# Reading a nanobody interface on a bacterial phage-related protein

A tyrosine on a helix, surrounded by charged and polar neighbours, marks the site studied here on a bacterial phage-related protein. The binder is a nanobody (VHH). Nothing below is measured: the structures are predictions, and every shift in binding is a computational model's assessment of them.

Target sequence: MKPLRFLGDSLTRLREFDTDTKQDAGYQLDKVQHGEQPDDFKPMPSIGKGVEEIRIWDESGTYRVIYTARLADAVYVLHAFQKKTQATAKRDIDLAKARFAELMRSK

Starting nanobody: EVQLVESGGGLVQPGGSLTLSCAASGFLNFNDLLAWYRQAPGKKRELVAYIFRHQDGPYMKSVKGRFTISRDNAKNSVYLQMNSLRAEDTAVYYCAAFHTDAYSWYWGQGTLVTVSS

Folding the sequences together gives this model.
């Protein structure tokens, strides 16, 4: 089982999810720590190879957790946010991309 | 502060059954994610089963069909029914409750299950 490591303010962002969504995100991430897949995810090759996005649905939109498990030492959480519209995703994608690039340089 | 106390462990013969119980104190009644983990001697702690909201599972492959996780919110308790026990099920069993702010688990002290002739 790999530990979780939270880059930048990603833990703060996860703590801002409502209680039901925090529980669901925790469940999905714990499955990833055990080498399982989340219930609803997609690959994010635009951010980097081995980067994936957990999708958690809510009435107001989708919550997203961008992570990578490609490294042997940990599951790295790159970013977490609520996606309300397609237009707001660019800022969140760019942040995850910057954090992934920094992570890969440190390895 | 949350405390989890497991009980119901003991010595049992292969093919036997046990029910483990876990009582929580200081625990919020609304925790959606609970689990049982186990640790055999010389092995890493491993997931046995989740219960998420009121839906049990997934179960680890070797216990699926033999073990059942359940909860009783009125008693602030979670249970593991273990049937058709095998020697490989010998381990310390830990109750776990998800800590939403830490994104990690609260752990109990564990209860020993020994399956032996």
């Amino acid at each position: 089982m790999k530990p979780l490591r939270f880059l930048g303010d990603s833990l703060t962002r996860l703590r801002e999810f409502d209680t039901d969504t925090k529980q669901d995100a925790g469940y999905q991430l714990d499955k990833v720590q055990h080498g399982e897949q989340p219930d609803d995810f997609k690959p994010m090759p635009s951010i980097g190879k081995g980067v994936e996005e957990i999708r958690i649905w809510d009435e107001s939109g989708t919550y997203r957790v961008i992570y990578t498990a490609r490294l042997a030492d940990a599951v790295y959480v790159l970013h977490a946010f609520q996606k309300k519209t397609q237009a707001t995703a660019k800022r969140d994608i760019d942040l995850a991309k910057a954090r992934f690039a920094e992570l890969m340089r440190s390895k | 502060e949350v405390q989890l106390v497991e009980s119901g462990g003991g010595l049992v013969q292969p093919g036997g059954s046990l029910t483990l119980s876990c009582a929580a104190s200081g625990f919020l009644n609304f925790n959606d994610l609970l689990a049982w983990y186990r640790q055999a001697p010389g092995k890493k702690r491993e997931l046995v089963a989740y219960i998420f909201r009121h839906q049990d599972g997934p179960y680890m492959k070797s216990v699926k069909g033999r073990f059942t996780i359940s909860r009783d919110n009125a008693k602030n308790s979670v249970y593991l029914q273990m049937n058709s026990l095998r020697a490989e099920d010998t381990a310390v069993y830990y109750c776990a409750a998800f800590h939403t702010d830490a994104y990690s688990w609260y752990w109990g002290q564990g209860t020993l299950v020994t399956v032996s002739s």

Numbering runs sequentially along each chain, without an antibody scheme. At the start, the tyrosine, target Y27, lies against binder L33 in CDR1 and Y50, F52 and P58 in CDR2. CDR3 reaches target residues from F6 to D30, and the framework meets target H34. Each mutant is compared with the parent sequence, meaning the best design up to that point.

## D101V

What happens when this CDR3 aspartate becomes a valine?

Predicted binding is stronger. Binder D101 forms a salt bridge with target K22 and a backbone hydrogen bond to target R15. Valine keeps the hydrogen bond and gives up the bridge. No new contact explains the gain, though the charge pair may not repay the cost of stripping water from it. D101V enters the parent sequence.

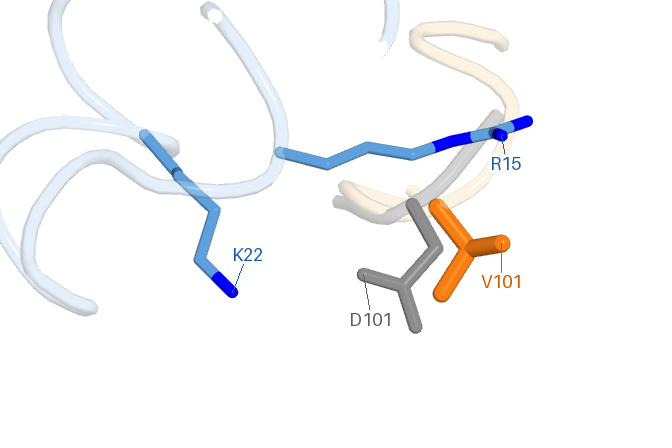
D101V beside target R15 and K22, with the old side chain gray, the new one orange and target residues blue. Each close-up shows one of several predicted models, with close polar atoms joined by dashes; some don't hold up in repeat predictions, and the text doesn't count them.

## V101P

How does proline fare at the same position?

Predicted affinity decreases sharply. Binder V101 hydrogen-bonds to target R15 through its backbone, whereas the mutant cannot be placed reliably on the target. Proline restricts the backbone and lacks an amide hydrogen, so it plausibly disturbs this bond or the loop's shape. Valine stays.

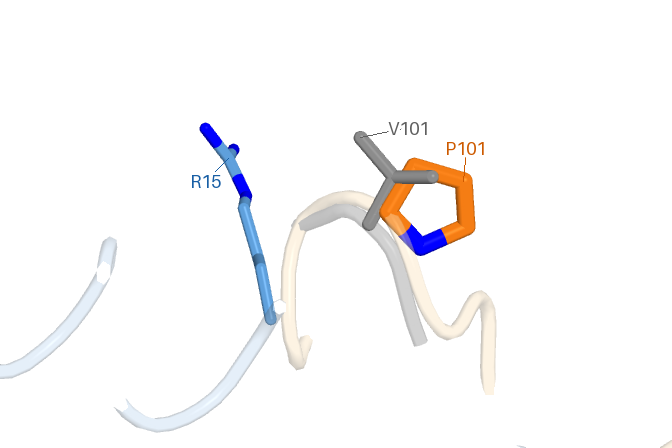
V101P next to target R15.

## Y50H + V101E

What follows from histidine in CDR2 together with glutamate in CDR3?

Predicted binding is much weaker. E101 keeps the backbone bond and adds salt bridges to target R15 and K22. H50 still meets target Y27 and D30 but loses the tyrosine's contacts with K31 and H34. Elsewhere, hydrogen bonds from binder Y37 to target H34 and from binder R53 to target D20 disappear. This mutant alone cannot divide the blame, and neither change is kept.

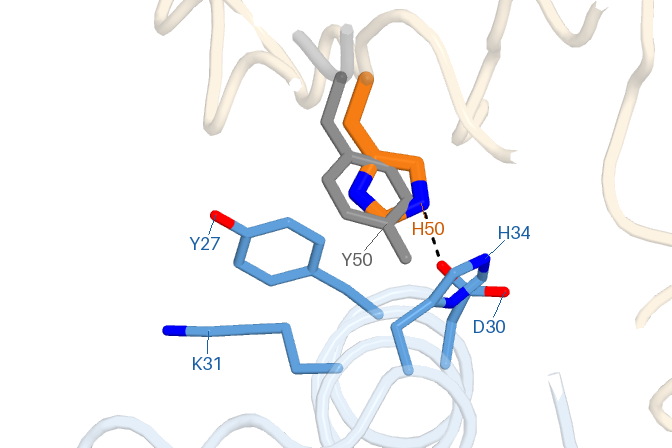
Y50H among target Y27, D30, K31 and H34.

## Y103M

What is the effect of exchanging this CDR3 tyrosine for methionine?

The result is a large decrease in predicted affinity. Binder Y103 nestles against target L11, L14, K22, A25 and G26 and hydrogen-bonds to the backbone of L14. With methionine, no dependable complex emerges. A flexible chain probably covers this largely nonpolar patch less well than a broad ring. The parent sequence stands.

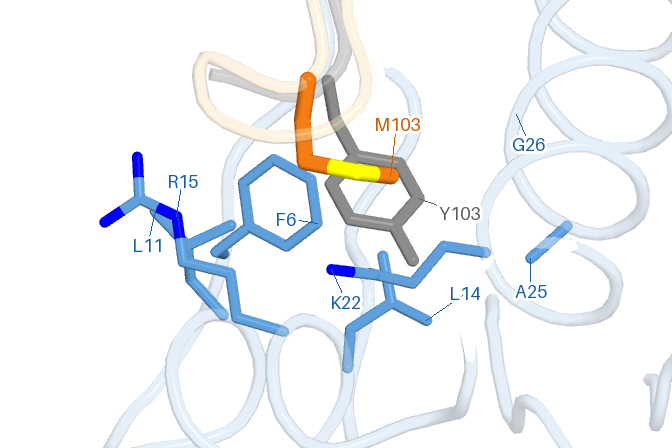
Y103M with target F6, L11, L14, R15, K22, A25 and G26.

## N31S

How does a serine at position 31 of CDR1 compare?

Predicted binding becomes far weaker. Binder N31 only grazes target Q23 in the parent sequence, yet the mutant has no trustworthy placement. The contacts do not explain so large a loss, although a role for asparagine in shaping CDR1 is possible. N31 is retained.

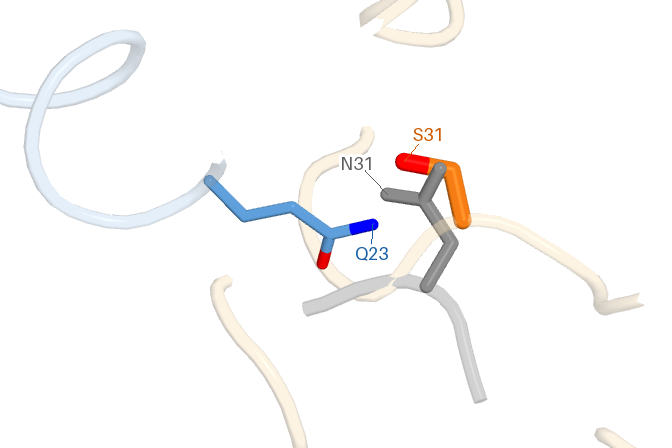
N31S near target Q23.

## Y50H

What does histidine at position 50 do by itself?

Predicted affinity decreases greatly. Binder Y50 rests against target Y27, D30 and K31, with hydrogen bonds to H34 and to the side chain and backbone of D30. Histidine loses K31, H34 and the bond to the D30 backbone. Binder Y37 also loses its bond to target H34, and binder P58 its contact with target K31.

The shorter ring seems unable to span this part of the helix. Y50H could thus account for the loss in Y50H + V101E, leaving the glutamate's effect unknown. Tyrosine stays.

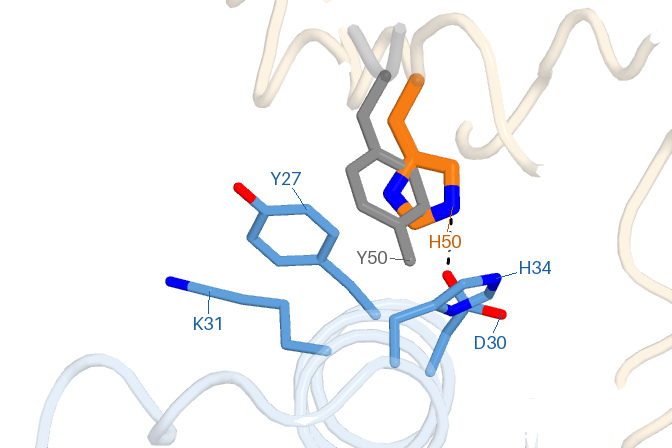
Y50H alone, with target Y27, D30, K31 and H34.

## Y103L

And if position 103 carries leucine?

The mutant's predicted binding is much weaker. No reliable arrangement replaces the tyrosine's fit against the target patch around L11, L14 and A25. Since leucine and methionine are both hydrophobic, that property alone appears insufficient, and the ring's size or flatness may matter. The change is dropped.

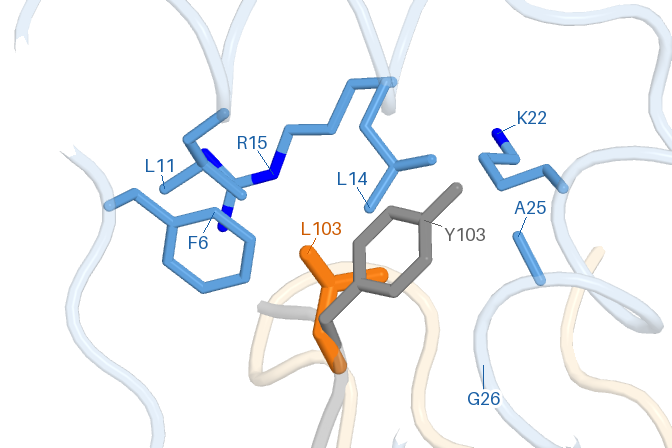
Y103L with target F6, L11, L14, R15, K22, A25 and G26.

## G57W

What comes of replacing this CDR2 glycine with tryptophan?

A steep decrease in predicted affinity follows. The backbone of binder G57 hydrogen-bonds to target Y27, and with tryptophan the model settles on no convincing complex. Glycine allows close approach and unusual backbone angles, either of which a bulky side chain could prevent. G57 remains.

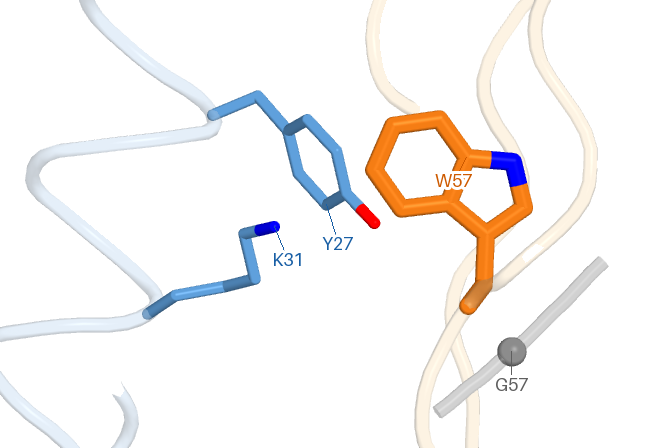
G57W laid onto the parent's pose, with target Y27 and K31.

## T100E

How does the design respond to glutamate at position 100 of CDR3?

Predicted binding is far weaker. Binder T100 sits against target K22 and Q23. Glutamate trades that packing for a salt bridge to K22, and the nanobody shifts. Binder Y37 and W105 now touch target Y27, but binder L33 exchanges its backbone hydrogen bond to target Q23 for simple packing. The new charge pair apparently does not make up for the disturbed fit, and threonine is kept.

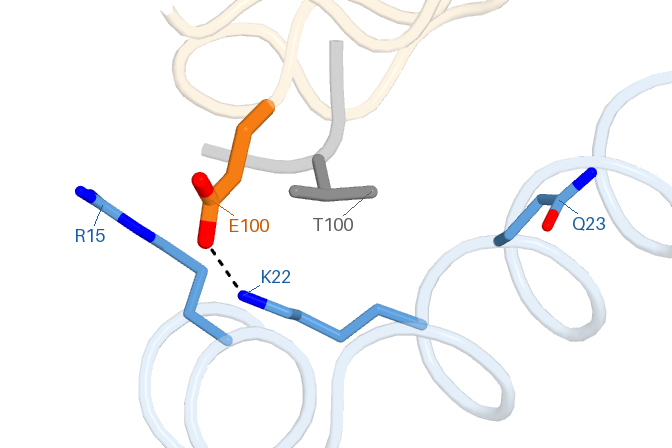
T100E beside target R15, K22 and Q23.

## D32N

What happens when this CDR1 aspartate becomes its amide, asparagine?

Predicted affinity increases. Binder D32 packs against target Q23 and bonds to it through the backbone, but also puts a negative charge near target D20. N32 is neutral and only brushes Q23. Hydrogen bonds from binder Y37 to target H34 and from binder R53 to target D20 are lost too, so relief of charge repulsion is the likeliest source of the gain. D32N joins D101V in the parent sequence.

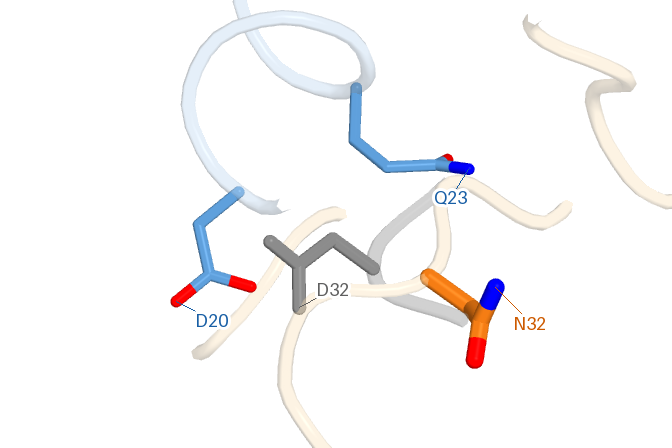
D32N with target D20 and Q23.

## V101D + Y103Q

What results from aspartate at 101 combined with glutamine at 103?

Much weaker binding is predicted. In the parent sequence, V101 bonds to target R15 and Y103 covers the patch around target L14, while the mutant finds no credible placement. Aspartate has already ranked below valine, and polar glutamine seems ill suited to that patch, but their shares cannot be separated here. Both are discarded.

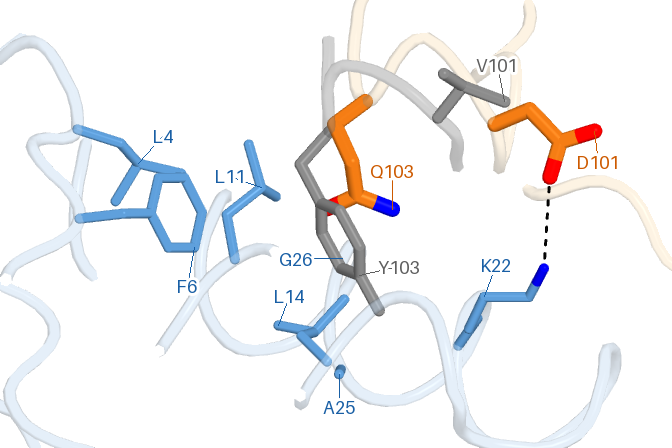
V101D + Y103Q with target L4, F6, L11, L14, K22, A25 and G26.

## N31R

How does arginine perform at position 31?

Predicted affinity decreases markedly. In the current parent sequence, binder N31 touches and hydrogen-bonds to target D20. Arginine makes a salt bridge there and reaches target T19, and binder R53 also pairs with D20. However, binder Y50 loses its bonds to target H34 and the D30 backbone, and binder F52 leaves target Y27. Gains at one end of the helix seem to cost more valuable contacts farther along. Asparagine stays.

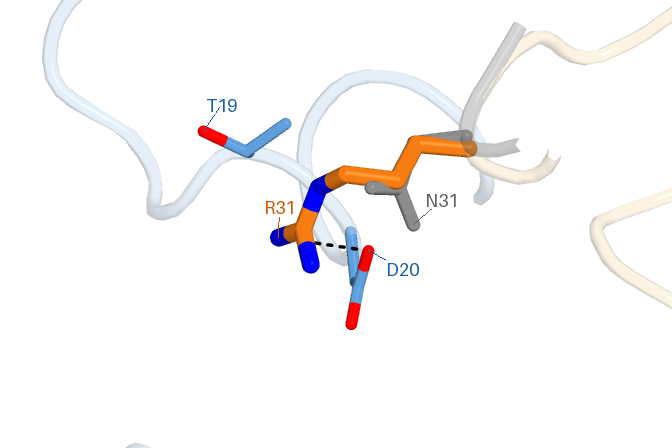
N31R with target T19 and D20, the parent laid onto the mutant's pose.

## V101T + Y103W

What do threonine at 101 and tryptophan at 103 do together?

The pair gives stronger predicted binding. T101 preserves the backbone bond to target R15. W103 lacks the tyrosine's hydrogen bond to target L14, but covers the same residues and extends to target F6. Binder Q55 gains packing against target Y27, while binder Y37 loses contacts with target D30 and H34.

A larger ring may fill the patch better, though neither change is tested alone. Both pass into the parent sequence alongside D32N.

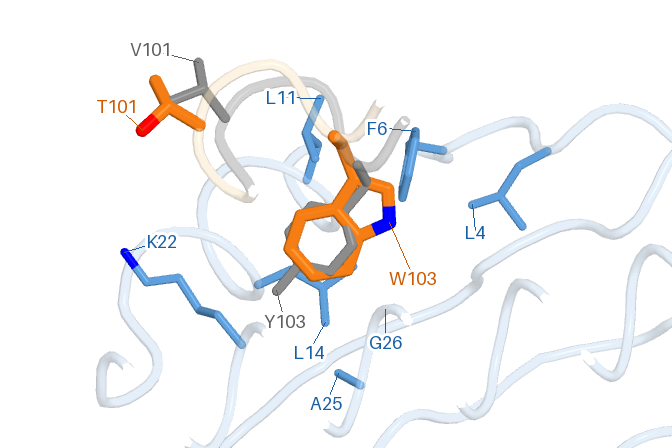
V101T + Y103W with target L4, F6, L11, L14, K22, A25 and G26.

## R53Y + W103V

Where does a mutant with tyrosine at 53 and valine at 103 rank?

Its predicted binding is far weaker. In the parent sequence, R53 forms a salt bridge with target D24 and W103 fills the nonpolar patch. The mutant lacks both the charge and the ring, and its position on the target is uncertain. The loss fits the other nonaromatic residues at 103, but R53Y may contribute. Neither is adopted.

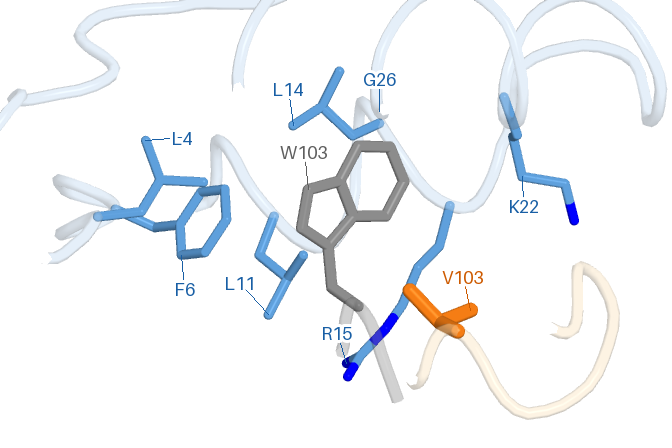
W103V laid onto the parent's pose, with target L4, F6, L11, L14, R15, K22 and G26.

## G57W + W105H

What if tryptophan enters at 57 while histidine replaces it at 105?

Predicted affinity decreases heavily. Binder G57 bonds to target Y27, and binder W105 both touches and hydrogen-bonds to target D30. The mutant yields no well-defined complex. Because G57W alone has a similar effect in an earlier parent sequence, little can be concluded about H105. Both changes are set aside.

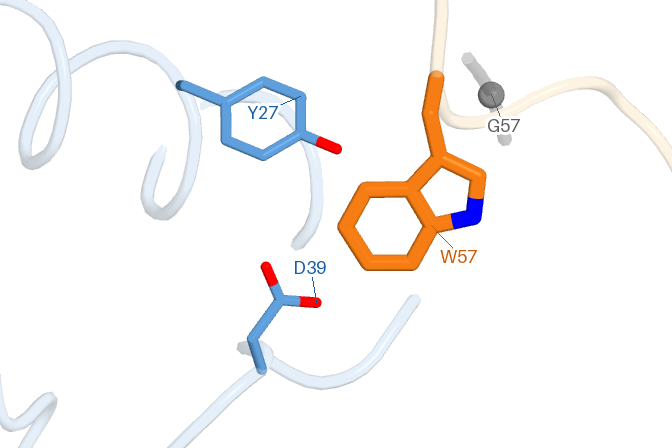
G57W with target Y27 and D39.

## N32L + P58M

How do leucine at 32 and methionine at 58 affect the design?

They make predicted binding much weaker. L32, like asparagine, hardly meets target Q23. Binder P58 lies against target K31 and E36, whereas methionine keeps only K31. Target Y27 also loses its packing with binder Q55 and its bond to binder G57. This pattern suggests a disturbed CDR2, without ruling out an effect of N32L. The parent sequence is unchanged.

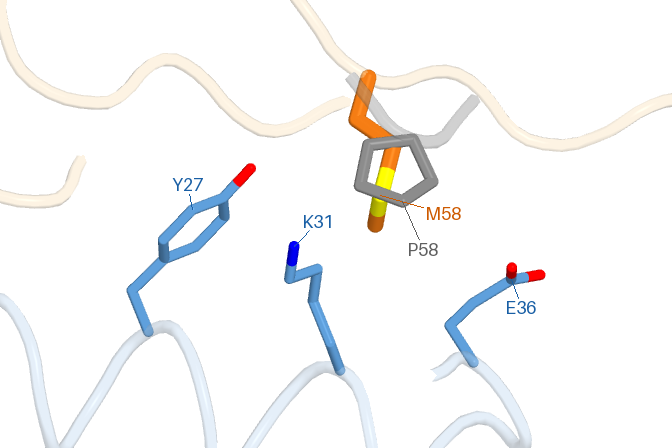
P58M with target Y27, K31 and E36.

## P58S

What does serine do at position 58?

There is a large decrease in predicted affinity. Proline's contacts with target K31 and E36 go, and serine forms no lasting replacement. Binder R53 loses its salt bridge to target D24, and binder Q55 lets go of target Y27. The rigid proline probably holds CDR2 in shape for its neighbours, and it is retained.

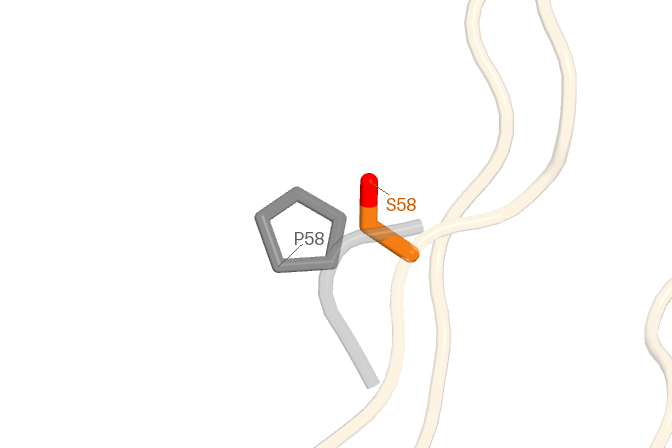
P58S, with the parent laid onto the mutant's pose.

## N31F + Q55G

What is the outcome of phenylalanine at 31 with glycine at 55?

Predicted binding ends up far weaker. Binder N31 and Q55 pack against and hydrogen-bond to target D20 and Y27, respectively, and neither replacement holds a consistent contact. Some contacts appear elsewhere, including a bond from binder Y37 to target D30, but binder L33 loses its bond to target Q23 and binder L47 leaves target H34. Either change could be responsible, and neither is kept.

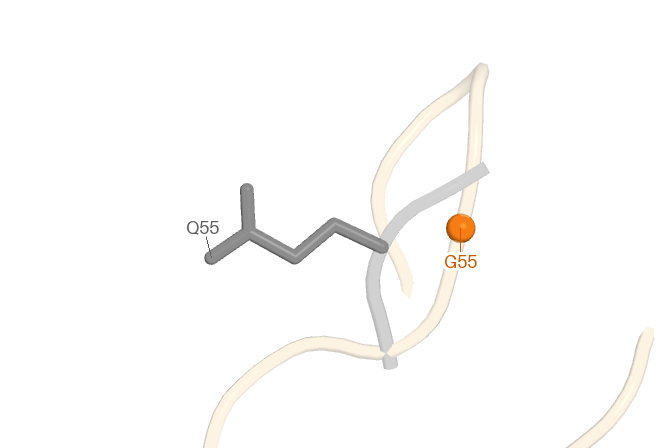
Q55G, with the parent superimposed on the mutant's pose.

## G57Y

How does tyrosine compare with glycine at position 57?

Predicted affinity decreases substantially. The backbone bond to target Y27 vanishes, and the new ring finds no stable partner. Binder N31 also loses target D20, and binder Y50 its bond to the target D30 backbone, despite new contacts from binder L33 and Y37. As with tryptophan, a large side chain here seems to upset the fit. Glycine stays.

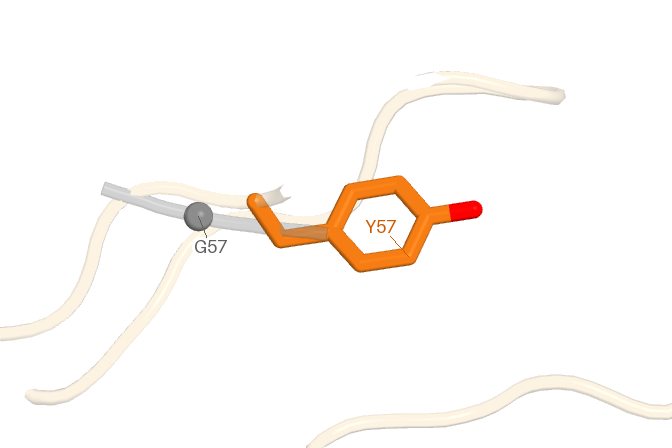
G57Y, with the parent overlaid on the mutant's pose.

## D32N + D101T + Y103W

The best design of the series differs from the start by these three changes. Its predicted binding is far stronger than that of the starting nanobody, and its interface is modelled with confidence.

Final nanobody: EVQLVESGGGLVQPGGSLTLSCAASGFLNFNNLLAWYRQAPGKKRELVAYIFRHQDGPYMKSVKGRFTISRDNAKNSVYLQMNSLRAEDTAVYYCAAFHTTAWSWYWGQGTLVTVSS

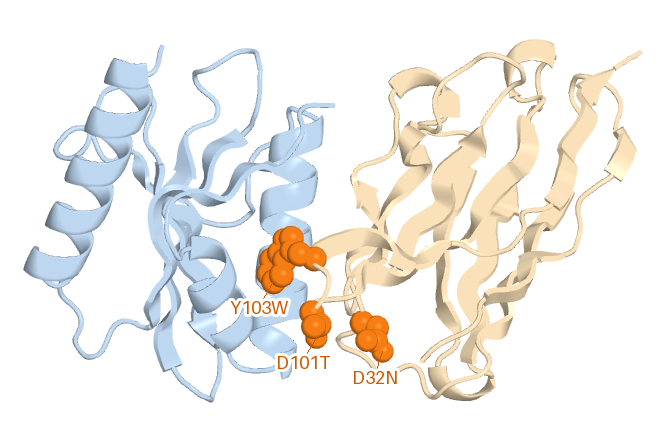
The whole final complex, with the target pale blue, the binder pale orange and side chains that differ from the start as orange spheres.

## What this target wants from a binder

The predictions favor a large aromatic residue at binder position 103, facing target F6, L11, L14, K22, A25 and G26. Tryptophan appears in the best design and tyrosine also fits, while methionine and leucine fare poorly. Nearby, they favor threonine at 100 and an uncharged valine or threonine at 101 that preserves the backbone bond to target R15.

Around target Y27, the favored binder keeps tyrosine at 50 to reach target D30, K31 and H34, with glycine at 57 and proline at 58. Binder L33, F52 and Q55 also surround Y27, while binder R53 pairs with target D24 and binder W105 with target D30, although none of these is tested alone. Near target D20, neutral asparagines are preferred at binder positions 31 and 32.

The predictions argue against a negative charge at 32, proline at 101, bulk at 57 and histidine at 50. They also caution against valuing a salt bridge for its own sake: T100E and N31R each gain one, yet both lose established contacts and have much weaker predicted binding.